# Reading a minibinder's interface with SPP1 gp15

The binder covers a patch of head completion protein gp15, from Bacillus phage SPP1, where a leucine and an isoleucine lie among arginines and lysines. Beside them, the start of a helix offers backbone groups for hydrogen bonding.

Target sequence: MDIQRVKRLLSITNDKHDEYLTEMVPLLVEFAKDECHNPFIDKDGNESIPSGVLIFVAKAAQFYMTNAGLTGRSMDTVSYNFATEIPSTILKKLNPYRKMAR

Starting minibinder, 93 residues: SIEAIFEEIEKKGDLDEDAILRLLMIGQDAEDEGDDKQLKKLAKQFPLFLDRSISALKRFIEENKDKIDESADIKSMYNMSKRYAKRLEKLQQ

Co-folded model of the target and the binder:
């Protein structure tokens, strides 16, 4: 996934966060797939992320950028607990895209 | 800033997908917090905010209603635009 769309949504015009976003955006996308029980793949087998999920990724990435000092986490953190750390108002953005667990 | 984004929306003859997404993201944040105060503040700061936003969303809906089966991205934006436009119209009442 291209971090430039996330940067445009968040109005980030510099490259100060590029290393962070390059690491975090893929992790948030995989979390969204797991949380929604949906690989977000079109009929040709290509990844096709709904815009509402992209908004989730942007808001979650922003949450961690603004709260990095509070959590003490860095891009070398082995694990994130997205389900408990991301505010429910942000997690709810995934609700329209959830499928039944399999 | 958020105000600069809305000024750009007011001036656009053609809306691109990024402008619509930015508008939708603002709407979702207000809905999720149950706080129309942010939207009302923007409407006071930019007297045409509600009218311009509703017009932009309705234009996006009309231009893309035949394209929703082409991508999950367009379908998602279309559905969010319909919900947000309805919300903004209620605020005008």
């Amino acid at each position: 996934m291209d971090i430039q769309r996330v940067k445009r949504l968040l109005s980030i015009t510099n490259d100060k966060h590029d290393e962070y976003l390059t690491e975090m955006v893929p992790l948030l996308v995989e979390f969204a797939k797991d949380e929604c029980h949906n690989p977000f793949i079109d009929k040709d087998g290509n990844e096709s992320i709904p815009s509402g999920v992209l908004i989730f990724v942007a808001k979650a990435a922003q949450f961690y950028m603004t709260n990095a000092g509070l959590t003490g986490r860095s891009m070398d953190t082995v694990s994130y607990n997205f389900a408990t750390e991301i505010p429910s108002t942000i997690l709810k953005k995934l609700n329209p895209y959830r499928k039944m667990a399999r | 800033s958020i105000e600069a984004i809305f000024e750009e929306i007011e001036k656009k003859g053609d809306l691109d997908e990024d402008a619509i997404l930015r508008l939708l993201m603002i709407g979702q944040d207000a809905e999720d917090e149950g706080d129309d105060k942010q939207l009302k503040k923007l409407a006071k700061q930019f007297p045409l905010f509600l009218d311009r936003s509703i017009s932009a969303l309705k234009r996006f809906i009309e231009e893309n209603k035949d394209k929703i089966d082409e991508s999950a991205d367009i379908k998602s934006m279309y559905n969010m635009s319909k919900r947000y436009a309805k919300r903004l119209e209620k605020l005008q009442q």

From binder helix 2, L21 and M25 rest against the target's L9 and I55, while D18, D29 and D32 form salt bridges. From binder helix 5, D73 pairs with target R5, and S76 hydrogen-bonds to target S51, G52 and Y97.

All structures and outcomes here are computed, not measured in a laboratory. Each mutant is built on the baseline, the best design so far, and compared with it.

## M25K, F46Y and S76D

What is the expected affinity change for M25K, F46Y and S76D?

Result: A large decrease. The binder's new K25 sits near target K59, a like charge, and binder D29 loses its salt bridge to target K93. Binder D76 keeps serine's hydrogen bonds but adds a charge, while Y46 makes no steady contact. Either new charge could be costly.

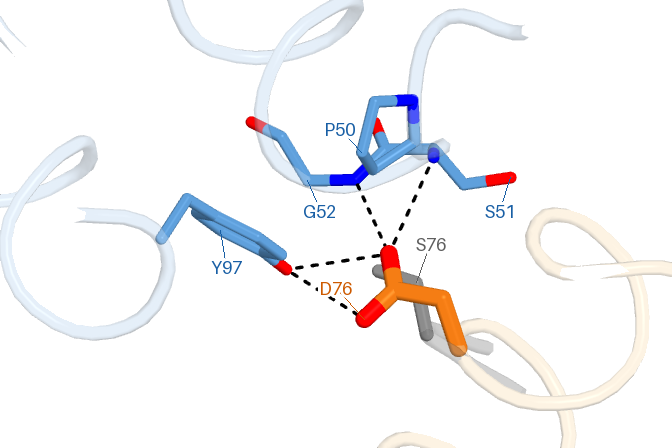
S76D beside target P50, S51, G52 and Y97, with the old side chain gray, the new one orange and target residues blue. In every panel, a dashed line is a polar contact in that particular model; the discussion ignores those that don't recur across predictions.

## D73E

Is the D73E mutant predicted to bind less well than the baseline?

Result: No, better. Glutamate keeps the salt bridge to target R5 and the backbone hydrogen bond to S51, giving up another bond to S51. Binder E17 now pairs with R5 too, which may explain the gain. D73E is carried forward.

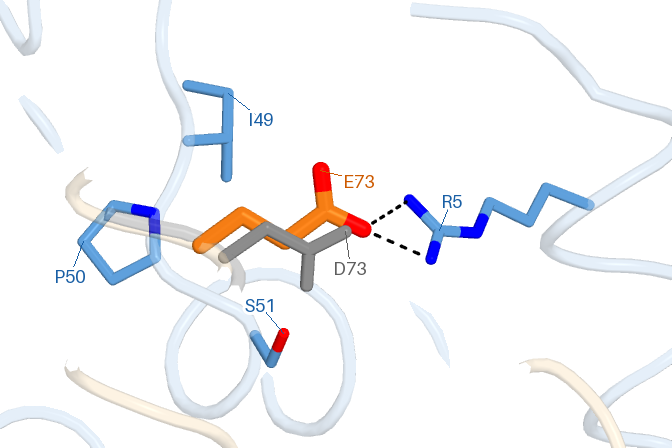
D73E with target R5, I49, P50 and S51.

## D36A, L50Y and E73D

Would D36A, L50Y and E73D tighten or loosen the modelled grip?

Result: Neither, likely. Aspartate regains its hydrogen bond to target S51, while binder E17 loses target R5. Binder positions 36 and 50 have no lasting target contact before or after. The baseline keeps E73.

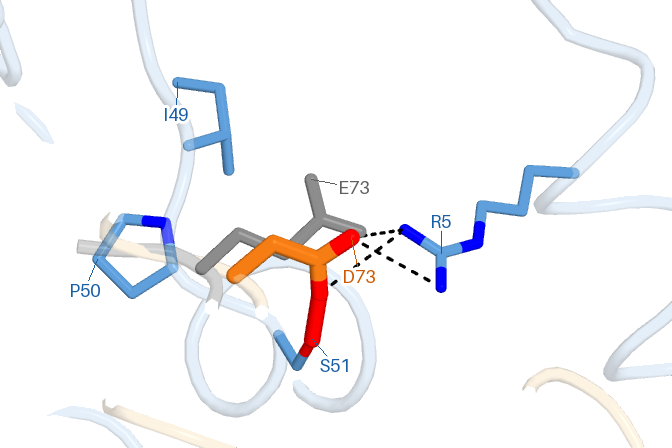
E73D with target R5, I49, P50 and S51.

## L21E, R22Y and S71Y

Will L21E, R22Y and S71Y strengthen the predicted engagement?

Result: No, it is far weaker, and the binder cannot be placed reliably. In the baseline, binder L21 covers target L9 and I55, binder R22 hydrogen-bonds to the backbone of target R8, and binder S71 only grazes the target. Putting charge against a nonpolar patch is one plausible cause.

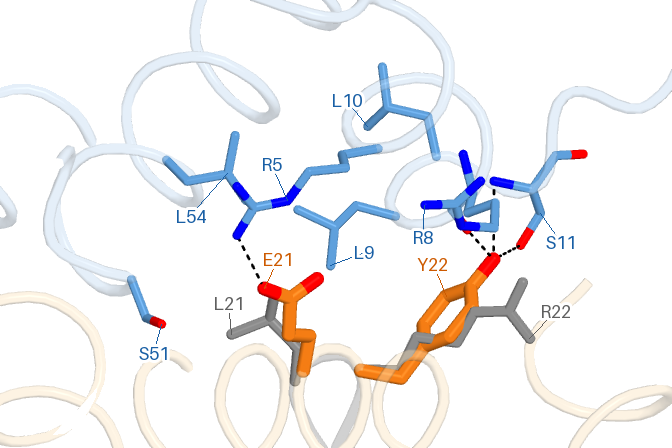
R22Y and L21E near target R5, R8, L9 and S51.

## R22W, D29L and S71Q

How is affinity expected to change with R22W, D29L and S71Q?

Result: It falls sharply, and no dependable binding arrangement emerges. Leucine cannot replace binder D29's salt bridges to target K59 and K93, and tryptophan may fit poorly where arginine met target R8 and L9. Their effects cannot be separated here.

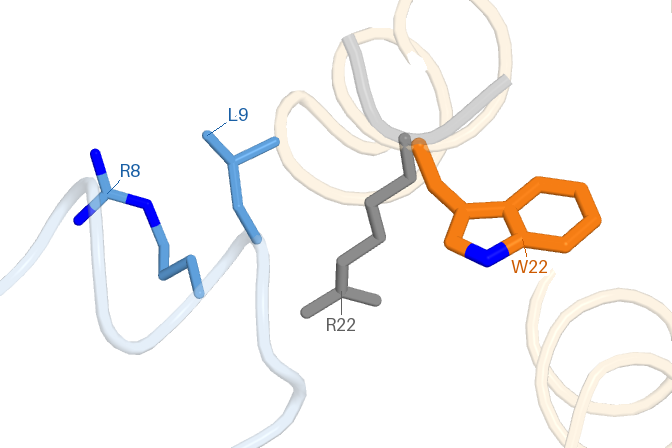
R22W with target R8 and L9.

## L21E, A72M and M80S

Is the L21E, A72M and M80S mutant predicted to bind less well?

Result: Yes, far less well, and its placement is uncertain. All three original side chains lie against nonpolar target residues: L21 on L9 and I55, A72 on P50, and M80 on I55. Making two of them polar probably strips away useful hydrophobic cover.

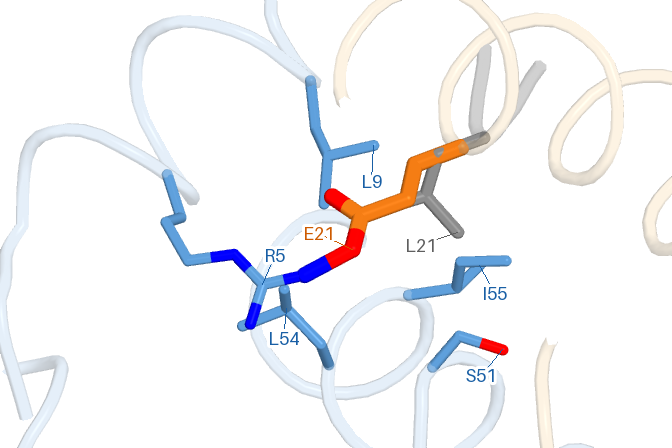
L21E among target R5, L9, S51, L54 and I55.

## L21M

Would L21M tighten or loosen the computed grip?

Result: Probably neither. Methionine preserves leucine's contacts with target L9 and I55 and also reaches S51 and L54, while binder E17 loses its bridge to target R5. The site seems to tolerate another nonpolar chain of similar size. The baseline keeps leucine.

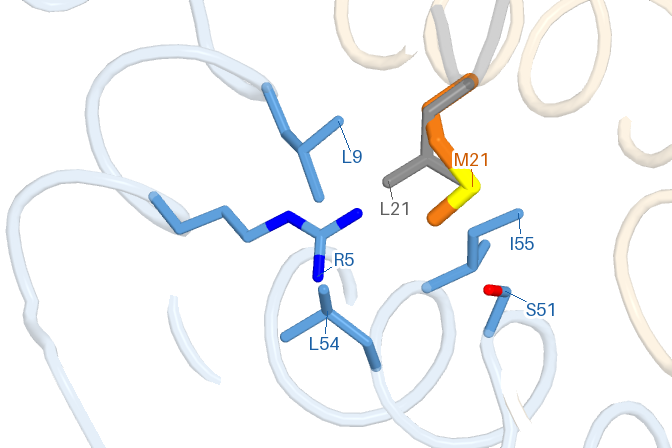
L21M among target R5, L9, S51, L54 and I55.

## L21E, M25I and A72N

Will L21E, M25I and A72N let the modelled binder engage more strongly?

Result: No, less strongly. Binder E21 trades packing against target L9 and I55 for a salt bridge to R5. Binder I25 touches target L9 and I55 but leaves K59, and binder N72 adds a hydrogen bond to target S48. The new polar contacts apparently do not repay the lost packing.

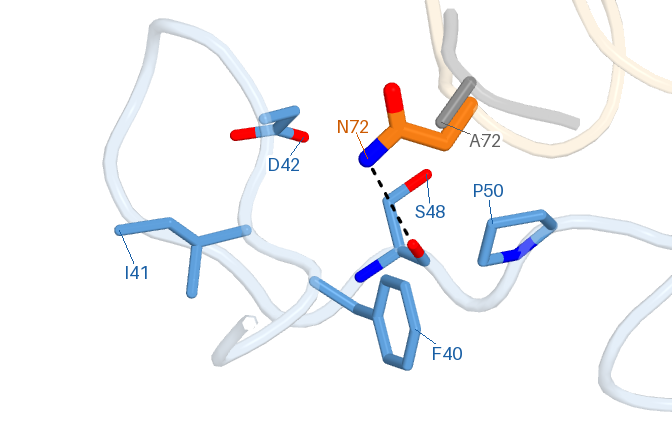
A72N near target F40, I41, D42, S48 and P50.

## S55A, E73D and R87Y

What is the expected affinity change for S55A, E73D and R87Y?

Result: An increase. Binder D73 recovers its extra hydrogen bond to target S51, but this merely restores the starting residue. That points to the swaps at binder position 55 in helix 4 and 87 in helix 5, although neither has a steady target contact to explain the gain. All three enter the baseline.

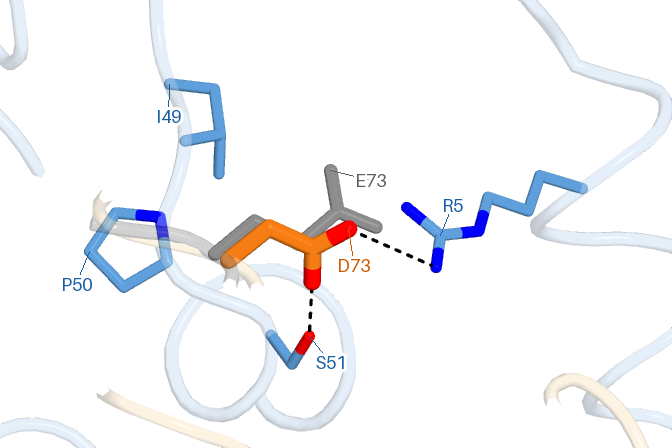
E73D beside target R5, I49, P50 and S51.

## S76M

Is the S76M mutant predicted to bind less well than the baseline?

Result: Yes, far less well. Serine nestles against target P50, S51 and Y97, hydrogen-bonding to Y97 and to the backbone of S51 and G52. Methionine makes none of these bonds and only brushes G52 and Y97. The site appears to need a small polar group.

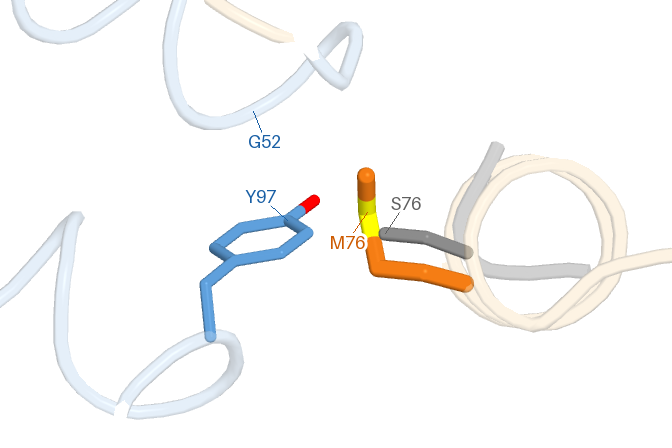
S76M with target G52 and Y97, the old binder overlaid on the new pose.

## L39I

Would L39I tighten or loosen the predicted grip?

Result: Loosen it. Neither side chain at this position in binder helix 3 stays in touch with the target, so direct contacts offer no explanation. Isoleucine branches close to the backbone and may suit the helix less well.

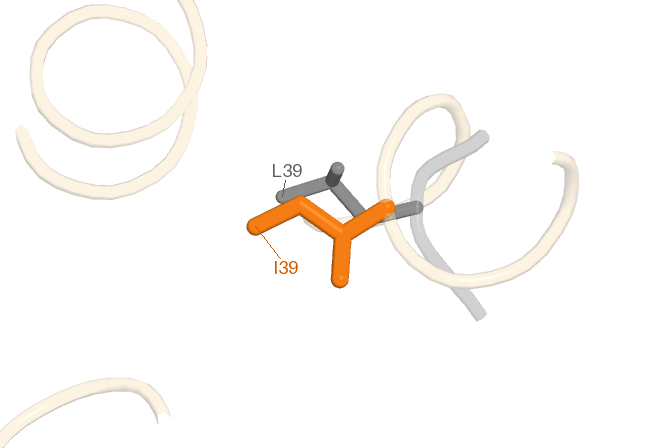
L39I, with no target residue close enough to draw.

## D36A, F46Y and E70D

Will D36A, F46Y and E70D strengthen the computed engagement?

Result: Yes, it is stronger. Binder position 36 lies in helix 3, and 46 and 70 lie in loops, all without steady target contact before or after. An effect on the binder's own fold or charge is possible, but the contacts do not show why it improves. All three swaps are kept.

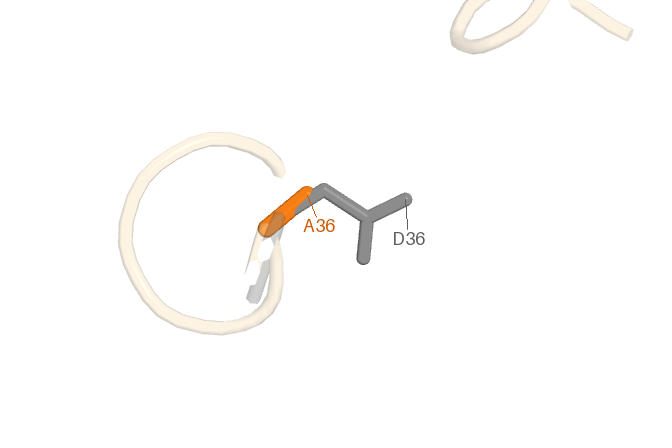
D36A, with no target residue near enough to show.

## S76F, M77L and M80Q

What affinity change is expected from S76F, M77L and M80Q?

Result: A large decrease. Phenylalanine leans on target S51, G52 and I55 but cannot supply serine's hydrogen bonds. Binder L77 loses a glancing contact with target S51, and binder Q80 leaves target I55. Helix 5 thus gives up both polar and nonpolar contacts, and either loss may matter.

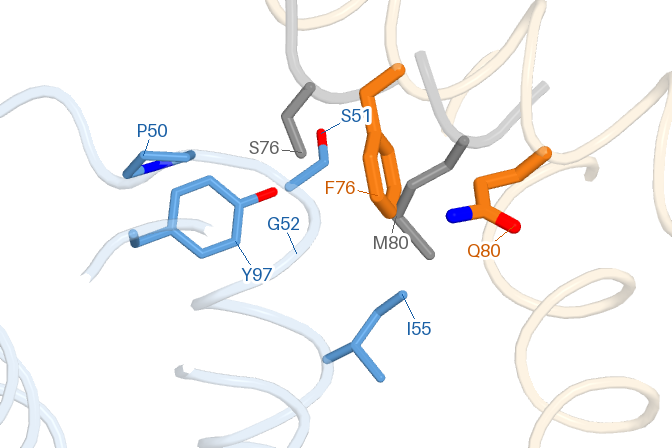
S76F and M80Q with target P50, S51, G52, I55 and Y97.

## S76D

With S76D alone, is the binder predicted to bind less well?

Result: Yes, far less well. Aspartate retains serine's contacts, yet binder M25, A72 and M80 lose their packing against target L9, P50 and I55, respectively. A charge in this snug site may cost more to pull out of water than its hydrogen bonds return.

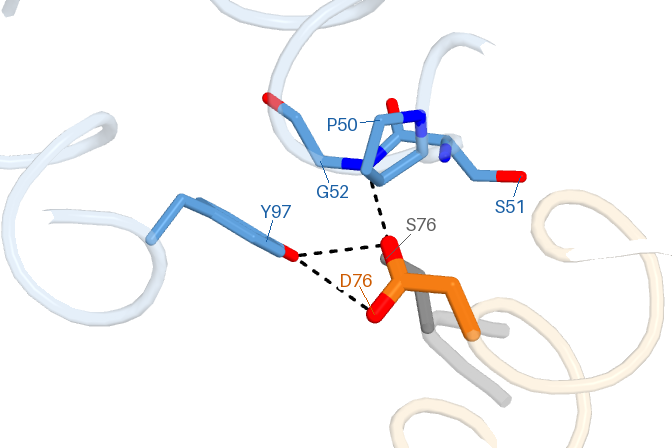
S76D with target P50, S51, G52 and Y97.

## D29Y

Would D29Y tighten or loosen the modelled grip?

Result: Loosen it greatly. Tyrosine still lies against target K59 and adds a hydrogen bond to target Q62, but the salt bridges to K59 and K93 vanish. Negative charge between these lysines seems to be what counts.

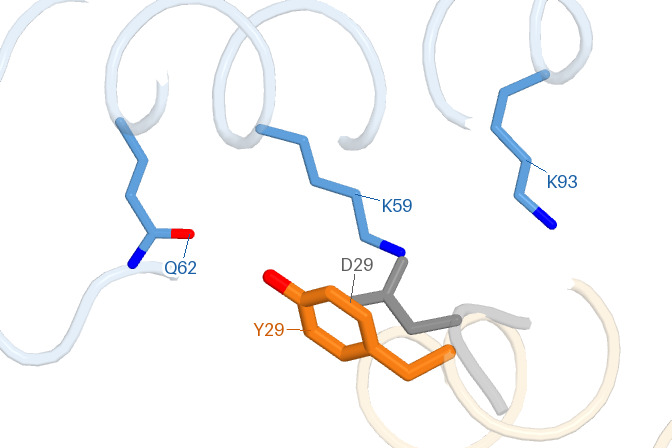
D29Y with target K59, Q62 and K93.

## M25V, Q28H and M77N

Will M25V, Q28H and M77N make the predicted engagement stronger?

Result: No, much weaker, with no trustworthy model of the complex. In the baseline, binder M25 spans target L9, I55 and K59, binder Q28 meets target K93, and binder M77 skims target S51. Valine may be too short for that span, though the other swaps could contribute.

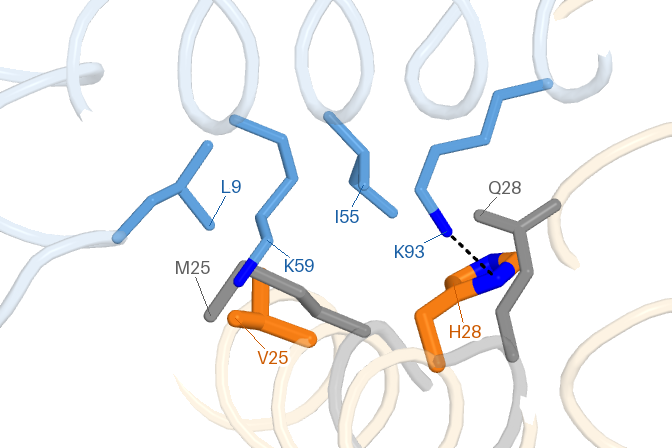
M25V and Q28H with target L9, I55, K59 and K93.

## D70E, K82E and Y87K

What is the expected affinity change for D70E, K82E and Y87K?

Result: A decrease. None of these binder positions holds a target contact before or after. Elsewhere, binder Q28 and S76 lose some packing while D32 gains a bridge to target K92. Two swaps replace residues adopted earlier, but the cause remains unclear.

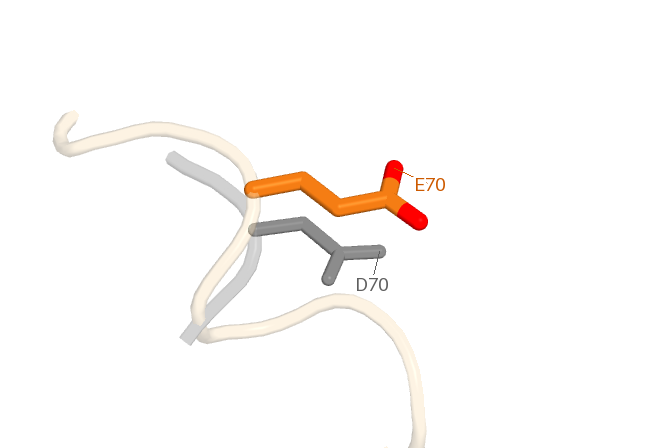
D70E, with no target residue within drawing range.

## E10D, K41R and N79E

Is the E10D, K41R and N79E mutant predicted to bind less well?

Result: Yes, far less well. These positions in binder helices 1, 3 and 5 have no steady target partner in either form. Binder S76 loses packing against target Y97, but that hardly accounts for so large a drop.

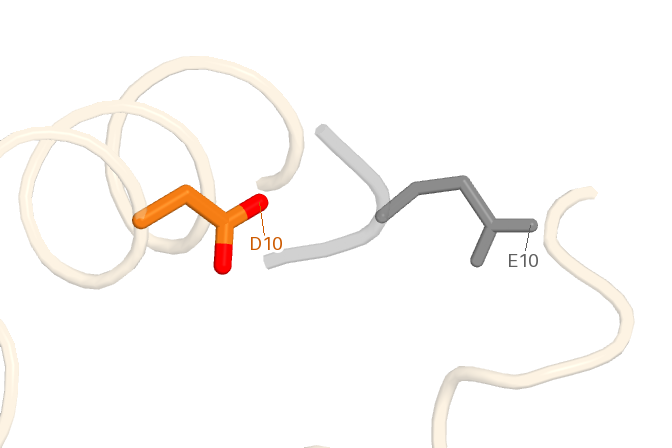
E10D, with the old binder overlaid on the new pose and no target residue close enough to draw.

## D18Q, Q28W and M77Y

Would D18Q, Q28W and M77Y tighten or loosen the computed grip?

Result: Loosen it severely, leaving the binder's position unresolved. Glutamine lacks the charge that pairs binder D18 with target R8, and the two aromatic rings add bulk where the old side chains met target K93 and S51. Lost attraction, crowding or both may be responsible.

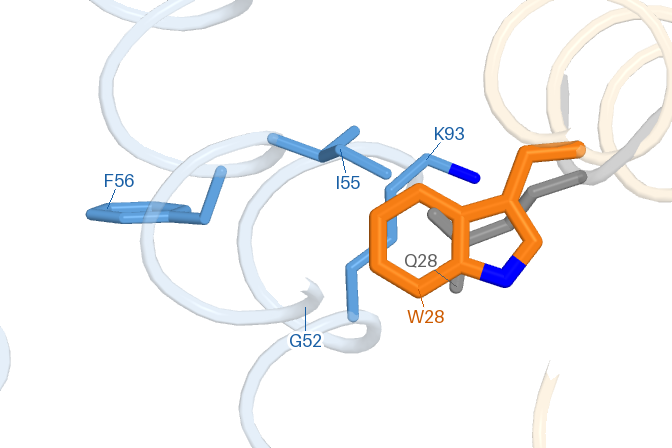
Q28W with target G52, I55, F56 and K93.

## What gp15 wants from a binder

The best design carries D36A, F46Y, S55A, E70D and R87Y. It is predicted to bind far better than the start, with a confidently modelled interface.

Final sequence: SIEAIFEEIEKKGDLDEDAILRLLMIGQDAEDEGDAKQLKKLAKQYPLFLDRSIAALKRFIEENKDKIDDSADIKSMYNMSKRYAKYLEKLQQ

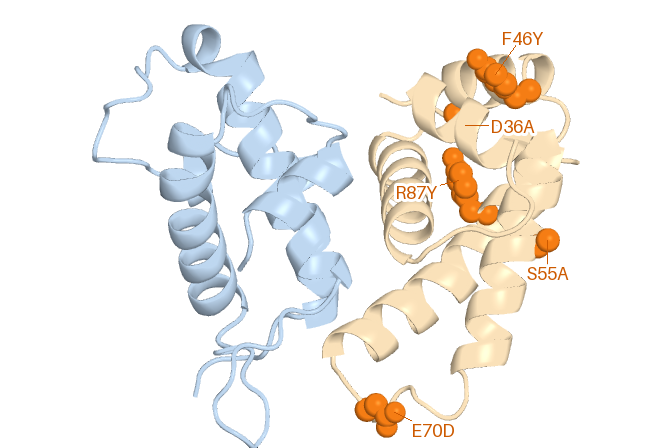
The final complex, with the target pale blue, the binder pale orange and side chains that differ from the start as orange spheres.

None of the five retained swaps steadily contacts the target, and they arrive in groups, so none earns individual credit. Positions outside the interface deserve attention, although changes there can also lower predicted affinity.

On binder helix 2, the predictions favor acids facing the target's basic residues: D18 for R8, D29 for K59 and K93, and D32 for K93. Of these, only D29 is tested alone. Over target L9 and I55, they favor nonpolar binder side chains, with leucine or methionine at 21 and methionine at 25 and 80, though this evidence comes mostly from combined swaps.

On binder helix 5, they favor A72 against target P50, either acid at 73 for target R5, and small, neutral serine at 76 for target S51, G52 and Y97. They argue against bulk or negative charge at binder position 76, removing the acid at 29, and putting charged or polar side chains over the target's nonpolar patch.